# A nanobody against the helical face of a phage tail tape measure protein

A tryptophan stood out on the target surface examined here, set in a helix among lysines, glutamates and small hydrophobic residues. The target was a phage tail tape measure protein from a bacterial source, possibly a single domain of it, and the binder was a nanobody of 116 residues.

Target sequence: MKFSHITGSDGVQAVQLITRAMGDAGIEADEYQSVLDMVAKAAQASGISVDTLADSITKYGAPMRAMGFEMKESIALFSQWEKSGVNTEIAFNGLKKAISNWGKAGKDPREEFKKTLAEIER

Starting nanobody sequence: QVQLQESGGGLVQPGGSLRLSCAASGDISRILLMGWYRQSPGKQRELVATIIIDGVTAHVYSVKGRFTISRENAKNAWYLQMNSLKPEDTGVYYCHAILLSGRQSWGQGTQVTVSS

Predicted starting complex, target first:
Amino acid sequence: MKFSHITGSDGVQAVQLITRAMGDAGIEADEYQSVLDMVAKAAQASGISVDTLADSITKYGAPMRAMGFEMKESIALFSQWEKSGVNTEIAFNGLKKAISNWGKAGKDPREEFKKTLAEIER
Amino acid sequence: QVQLQESGGGLVQPGGSLRLSCAASGDISRILLMGWYRQSPGKQRELVATIIIDGVTAHVYSVKGRFTISRENAKNAWYLQMNSLKPEDTGVYYCHAILLSGRQSWGQGTQVTVSS
């Protein structure tokens, strides 16, 4: 199933934007189809446009990877933040602050992040 | 899961002050932001003030300088200090949280009445 068929008339622009975002995030070319499939699925499930998710990947994908988050986890968070109406920059900076606070409290940030992901899937 | 409960509402004369409290229970470490909303009779619920996990606050123009949102980490509590109250501040005030997951939580509301 073609990516552009799922996303409508703007599919070409969205593929170009996501491809650039994947390069900026350091994703290898052999993973591109998997990431495109993740974005299409997230957009269909959330109602958030592919362009909006691609913009978030472009801006925050590399920083999310540097903090240890997989692309699938990042896309899920971006989708939920957009659905909730929260500005993605504010949400991203809030996540960074939460990770810092967990570390200071002696908590394992990976365990705390798993709890956040579980809330999304419920 | 986060549950919110407001308190501190009441009847006050114009020019008076009230302090609203929001007690949070559950895992508050995942709260991205807290907000106070209000709903006047016949109007839609509107944002009054917000405070982000990093401590940054914002207030709507109509309450700026009169209302202050704050957080007390040791008590898992948030406050809205309301000074110089006006009749147009009358309404039901709601505590609101957005979690890092994007999920939202609302309190049940507390009535504030400013008599003219």

All structures and binding effects described here were computed, and only experiments could confirm them. Residues are numbered sequentially along each chain, without an antibody numbering scheme.

In the starting model, the tryptophan, target W102, was met by S29 of the nanobody's CDR1 and L100 of its CDR3. Binder R30 reached into a charged patch formed by target E112, K115 and E119, while CDR2 rested against the helix carrying target I90, G94, K97 and A98. Each mutant was made from the best design so far, called the baseline, and compared with it. All replacements were in the nanobody.

## The hydrophobic centre and the CDR2 edge

The mutant L32W+L100S+R103D was predicted to be very harmful to binding. In the baseline, binder L32 in CDR1 lay against target V86, A91 and G94. L100 packed against target L95, A98 and W102, with a backbone hydrogen bond to W81, and R103 in CDR3 bonded to the backbone of target E119 and R122. The mutant could not be placed reliably. Crowding by tryptophan, lost packing with serine and repulsion between aspartate and E119 were all plausible causes.

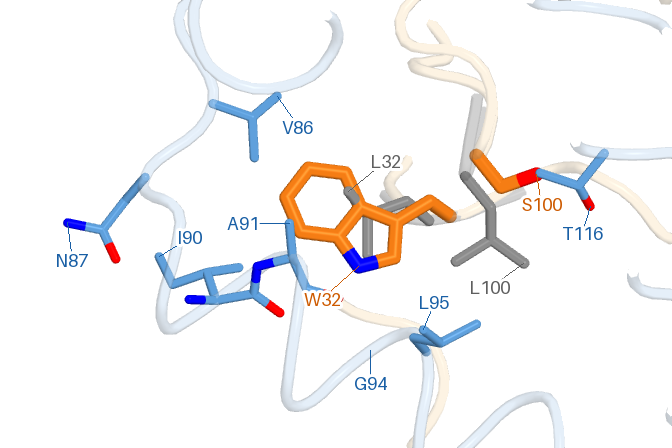
L32W and L100S overlaid on the baseline pose near target V86, A91, G94 and L95, with old side chains gray, new ones orange and target residues blue. In every panel, a dashed line is a polar contact in that particular model; a bond that most other predictions lack is treated as absent in the text.

I52M+L100Y+G102L was also predicted to do severe harm. Binder I52 in CDR2 had rested on target I90, and binder G102 in CDR3 had only grazed target Q80, W81 and S84. No dependable complex emerged. Tyrosine and leucine both added bulk to the CDR3 tip, which may have had little room for it.

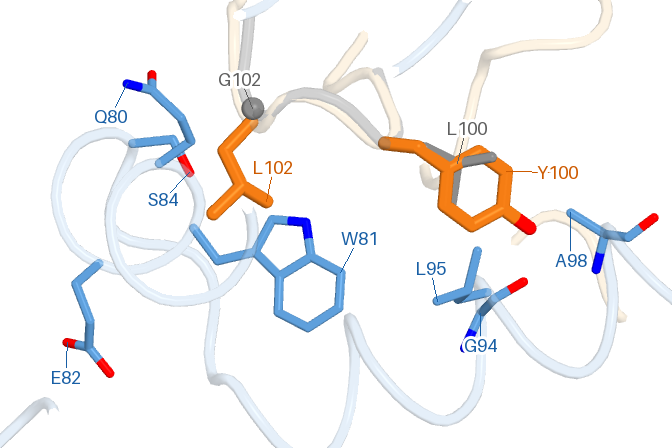
L100Y and G102L overlaid on the baseline pose near target W81, S84, L95 and A98.

With I52M+G102L, the predicted effect remained very harmful. Binder L100 was intact this time, yet the binding mode was still uncertain, so the tyrosine was not needed for such a loss. Either methionine fitted target I90 poorly, or leucine could not occupy the glycine's place beside target W81, or both.

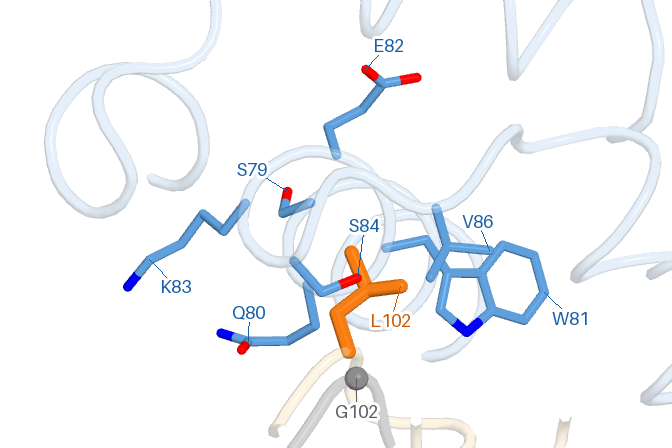
G102L overlaid on the baseline pose beside target Q80, W81 and S84.

The single replacement D54T was predicted to be highly harmful. Binder D54 in CDR2 had leaned on target K97, and the mutant had no convincing position on the target. That modest contact hardly explained so large an effect, although aspartate may have offered a favourable charge near the lysine or supported the CDR2 turn.

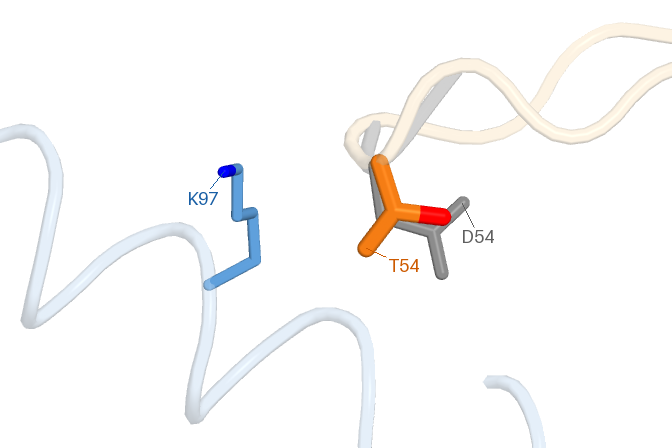
D54T overlaid on the baseline pose next to target K97.

For D54F+G102W, the prediction was again one of serious harm. Large aromatic rings replaced both the aspartate beside target K97 and the glycine near target W81, and the model did not settle on a complex. Both positions had been changed in earlier unfavourable mutants, so either could have been responsible.

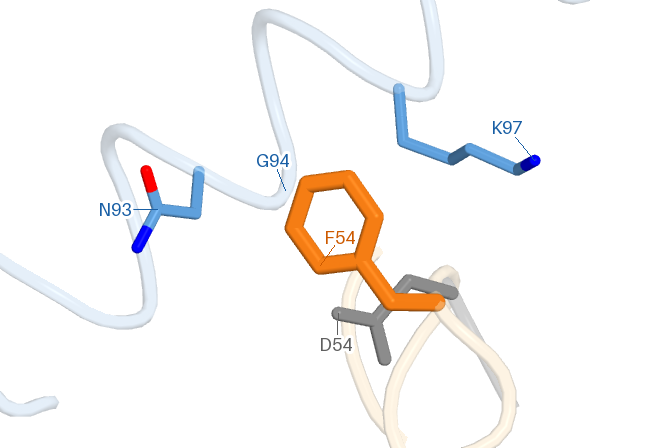
D54F overlaid on the baseline pose near target N93, G94 and K97.

## CDR1 and the charged patch

R30K was predicted to be very harmful. Binder R30 had formed salt bridges with target E112 and E119 and packed along K115 and T116, despite sharing the charge of K115. Lysine yielded no reliable pose. Positive charge alone was apparently insufficient, perhaps because lysine lacks the flat, hydrogen-bonding end of arginine.

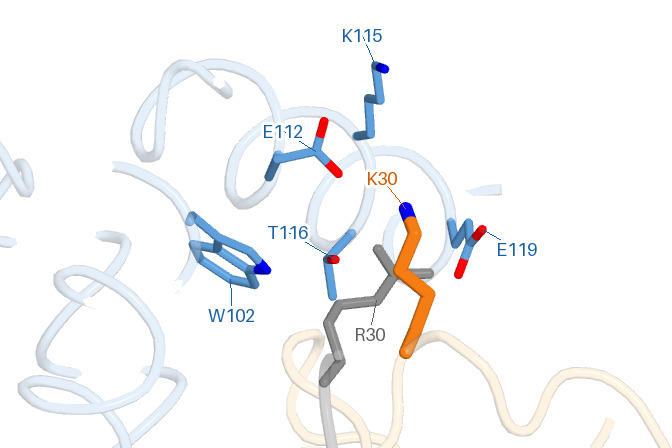
R30K among target W102, E112, K115, T116 and E119.

R30H was predicted to be helpful, and this mutant became the baseline. Histidine gave up the salt bridges but hydrogen-bonded to target E112 and T116 and packed against W102, E112 and K115. A compact, largely neutral ring probably suited this mixed patch because it could touch the tryptophan and make polar contacts without repelling K115. Elsewhere, binder S29 gained a backbone hydrogen bond to target W102, D54 drew back from target K97, and R103 was no longer close to the like charge of target R122.

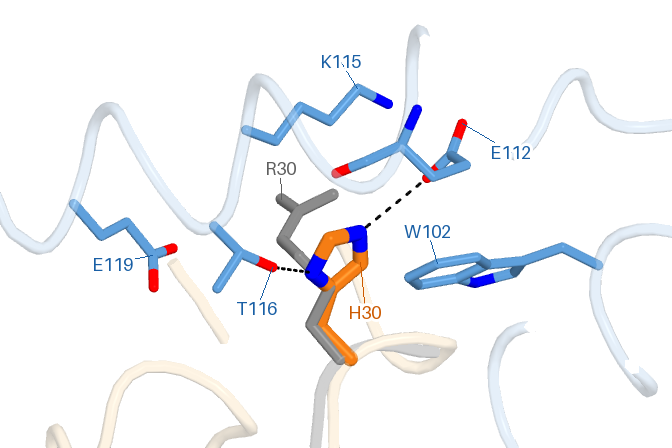
R30H among target W102, E112, K115, T116 and E119.

## CDR3 and its neighbours around target E119

The combination S29F+L100E+S101R was predicted to be severely harmful. Binder S29 had hydrogen-bonded to target W102, L100 had occupied the hydrophobic centre, and binder S101 had packed on target T116 and E119 while bonding to the latter. The mutant lacked a credible binding mode. Burying a glutamate beside target L95 and A98 was a likely cost, though the other replacements may have contributed.

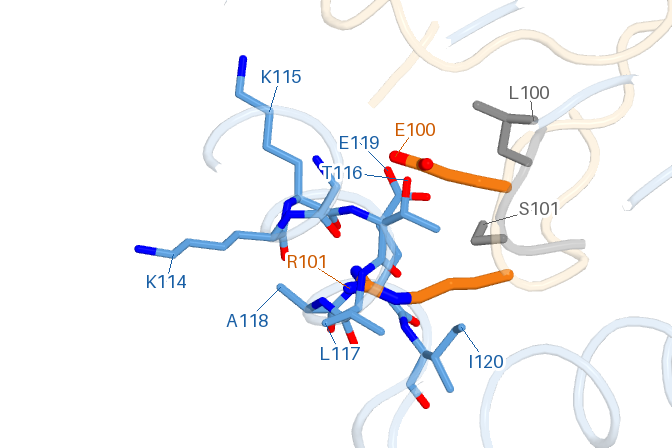
L100E and S101R overlaid on the baseline pose near target T116, E119 and I120.

Although chemically conservative, L99V was predicted to be very harmful. Binder L99 in CDR3 had only brushed target E119, so lost contacts did not explain why the mutant could not be positioned with confidence. Valine branches close to the backbone and may have disturbed the loop that presents L100.

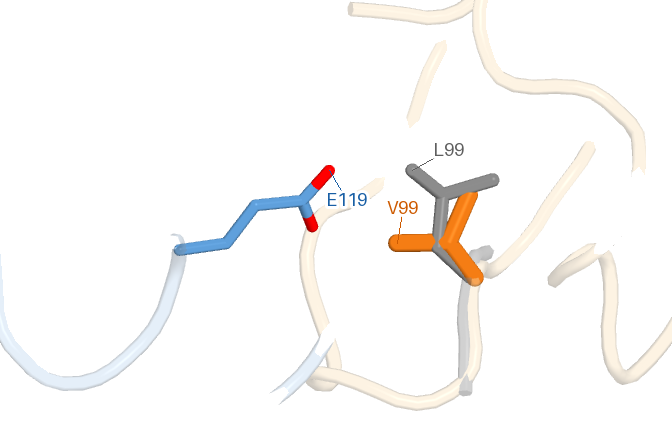
L99V beside target E119.

L99Y+R103K proved helpful in the prediction, and both replacements were carried forward. Tyrosine, like leucine, scarcely reached target E119. Lysine lost the arginine's hydrogen bond to the E119 backbone and made only slight contact with target E119 and R122. In CDR1, binder D27 gained a salt bridge with target K107, while S29 lost its backbone bond to target W102. The local contacts did not account for the gain, and neither replacement could be credited alone.

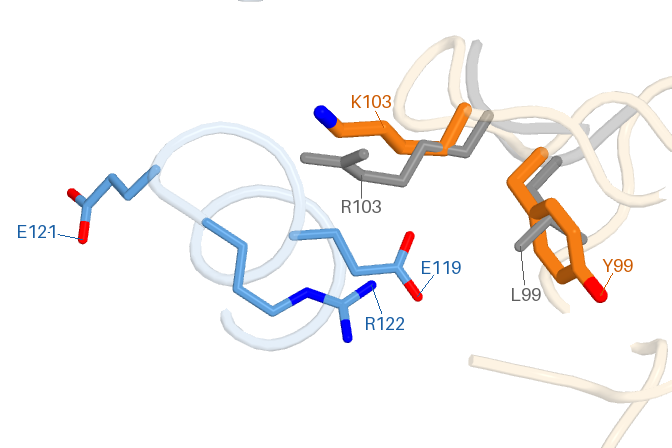
L99Y and R103K near target E119, E121 and R122.

A large harmful effect was predicted for D27N+D54N+Y99I. Asparagine removed the charge with which binder D27 had paired with target K107, although it also removed a like charge near target E112. Binder D54 and Y99 had been only marginally in contact. No trustworthy pose was found. Isoleucine shares valine's branching, but its effect at position 99 could not be separated from the loss of the aspartates.

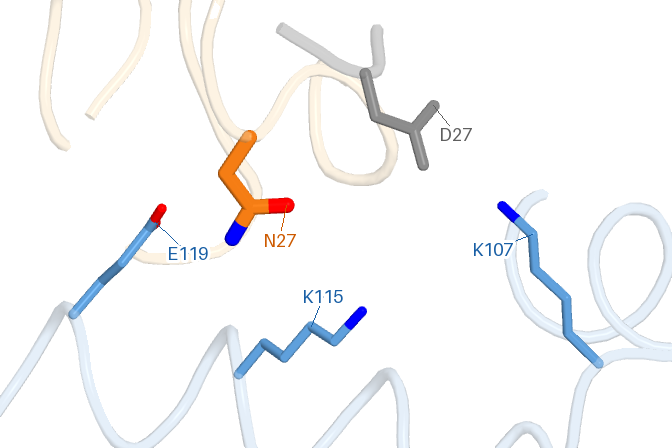
D27N overlaid on the baseline pose near target K107, K115 and E119.

## Close packing along the target helices

S29T+G102V was predicted to be strongly harmful. Threonine kept the serine's hydrogen bond to target W102, and valine packed against target Q80, S84 and V86, in an area that glycine had hardly touched. Added contact thus brought no net benefit. As with leucine and tryptophan there, a side chain at binder position 102 may have strained or displaced the loop, though none was tested alone.

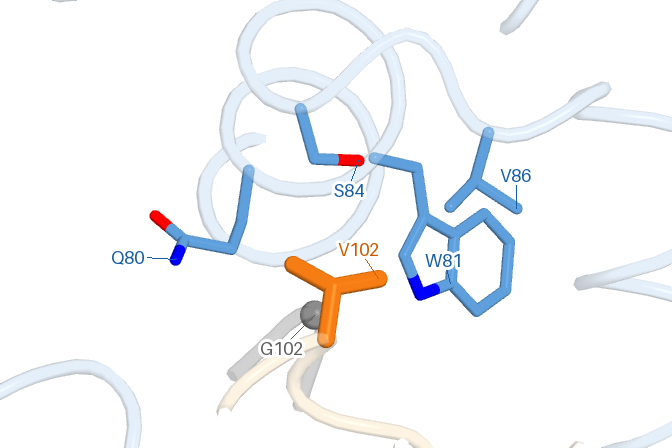
G102V against target Q80, W81, S84 and V86.

For I53L, the predicted effect was harmful, though less so than in the preceding mutant. Binder I53 in CDR2 had covered target G94, K97 and A98, whereas leucine retained only K97 and A98. Binder Q104 regained a hydrogen bond to the backbone of target S84, without making up the difference. Isoleucine's branch probably fitted better into the shallow hollow that a glycine leaves on a helix.

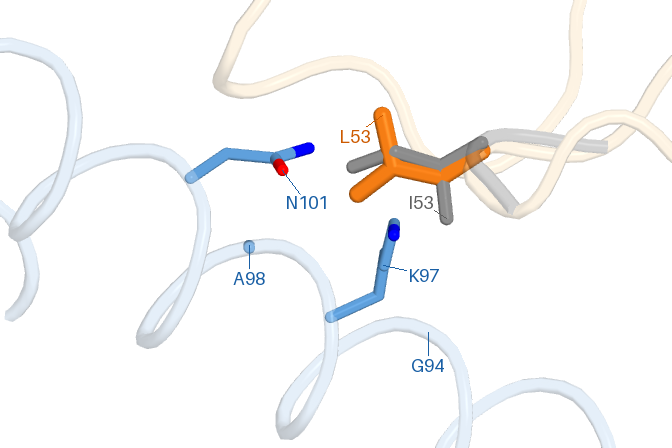
L53, introduced by I53L, facing target G94, K97, A98 and N101.

L33P was predicted to be very harmful. Binder L33 in CDR1 had packed on target V86, and the proline mutant gave no well-defined complex. Besides removing the leucine, proline restricts the backbone and lacks an amide hydrogen, so it may have distorted the strand leaving CDR1.

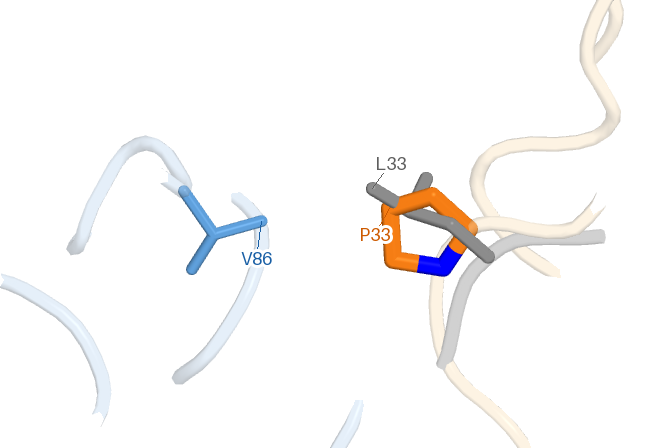
L33P overlaid on the baseline pose beside target V86.

Considerable harm was predicted for S101I. The binder's serine had hydrogen-bonded to target E119 and packed against it, whereas isoleucine lay against target L77 and I120. Binder H30 lost its packing on target K115, while Q104 bonded to the backbone of target S84. The new hydrophobic contacts apparently could not compensate for leaving E119, suggesting that a small polar residue fitted better.

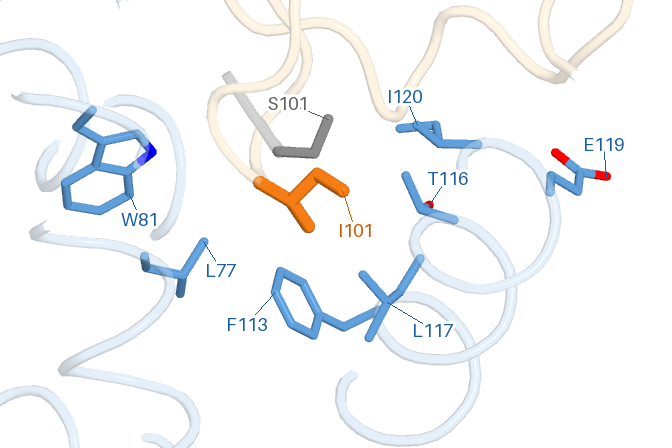
S101I among target L77, T116, E119 and I120.

## The flanks of target W102 and E119

S29A+Y99W+S101N was predicted to be highly harmful. Alanine lost the hydrogen bond to target W102 and made no lasting contact. The new tryptophan packed on target I120, and the asparagine left target E119 for L117 and I120. Binder Q1 and V2 now reached target R122 and E119, respectively. Binder H30 gained packing on target T116 but lost its bond to E112, and D27 lost its salt bridge. These changes suggested that the nanobody had shifted at the expense of CDR1.

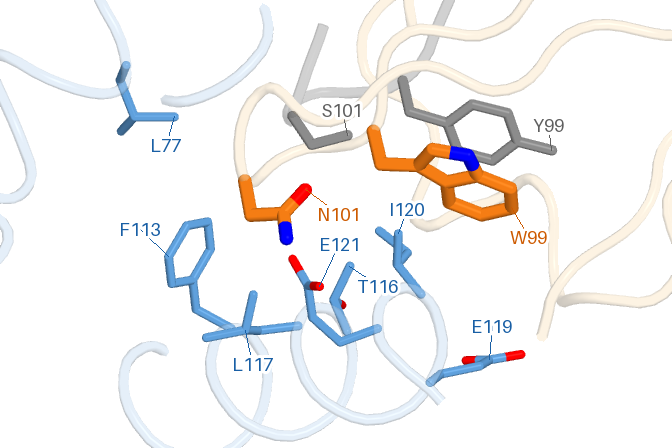
Y99W and S101N near target L117, E119 and I120.

The prediction for D27R+S29T+S101G was likewise very harmful, and the complex was poorly determined. Arginine put a positive charge where binder D27 had paired with target K107, and glycine removed the hydroxyl that had bonded to target E119. Threonine had previously preserved the bond to target W102, but it had also belonged to an unfavourable mutant and could not be cleared.

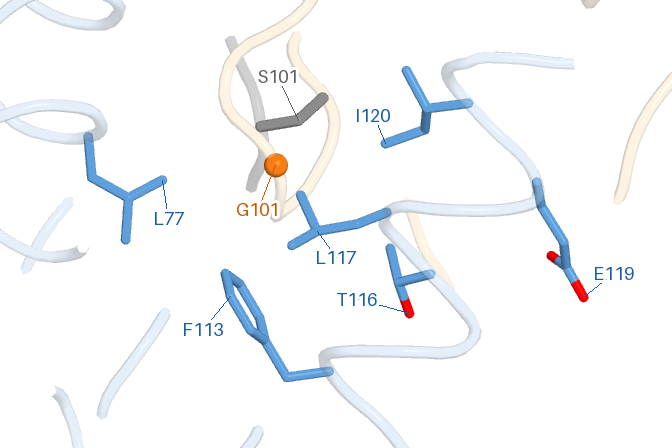
S101G overlaid on the baseline pose near target T116, E119 and I120.

S29M+M34V+Y99L was predicted to be helpful and became the baseline. Where serine had offered a hydrogen bond, methionine packed against target N101, W102, A105 and K107 and bonded to W102 through its backbone. Binder position 34 made no sustained contact before or after, and the restored L99 only skimmed target E119. Binder D27 lost both its salt bridge with target K107 and its proximity to the like-charged E112. The flexible, nonpolar methionine offered the most visible explanation, but it was not tested alone.

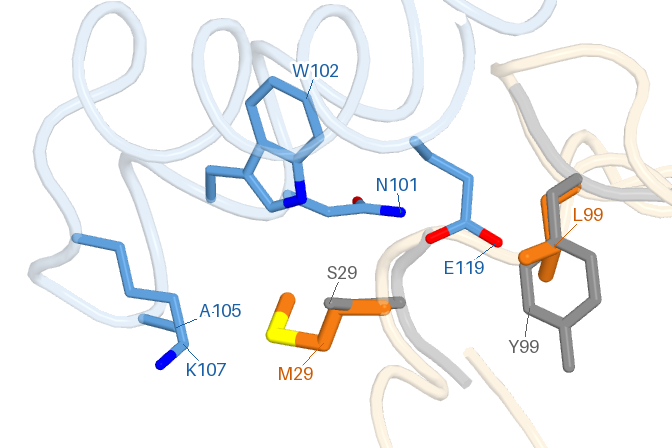
S29M and Y99L with target N101, W102, A105, K107 and E119.

## What the target surface favoured

The best design overall carried S29M+R30H+M34V+R103K, with position 99 back at leucine. It was predicted to bind far better than the starting nanobody, although its modelled interface was only moderately confident.

Final nanobody sequence: QVQLQESGGGLVQPGGSLRLSCAASGDIMHILLVGWYRQSPGKQRELVATIIIDGVTAHVYSVKGRFTISRENAKNAWYLQMNSLKPEDTGVYYCHAILLSGKQSWGQGTQVTVSS

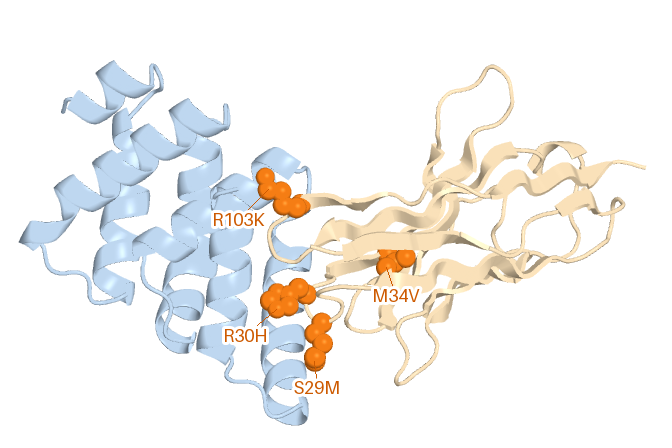
The whole final complex, with the target pale blue, the nanobody pale orange and side chains differing from the start shown as orange spheres.

The predictions favoured surrounding target W102 with binder M29, H30 and L100: a flexible nonpolar chain, a compact hydrogen-bonding ring and a leucine reaching target L95 and A98. Of these, only histidine was shown to help by a single replacement. Binder L32, I52, I53 and I98 extended the hydrophobic surface across target V86 to A98, with isoleucine preferred to leucine at 53. In CDR3, the favoured design kept a small serine at 101 and a lysine at 103 against target E119, and a glycine at 102 whose backbone bonded to target S84.

The predictions argued against lysine at binder position 30, proline at 33, threonine at 54, valine at 99 and isoleucine at 101. Replacing L100 or G102 was also disfavoured, though only ever in combinations. Overall, the models favoured close packing around the tryptophan and preserved loop shapes over added bulk or salt bridges.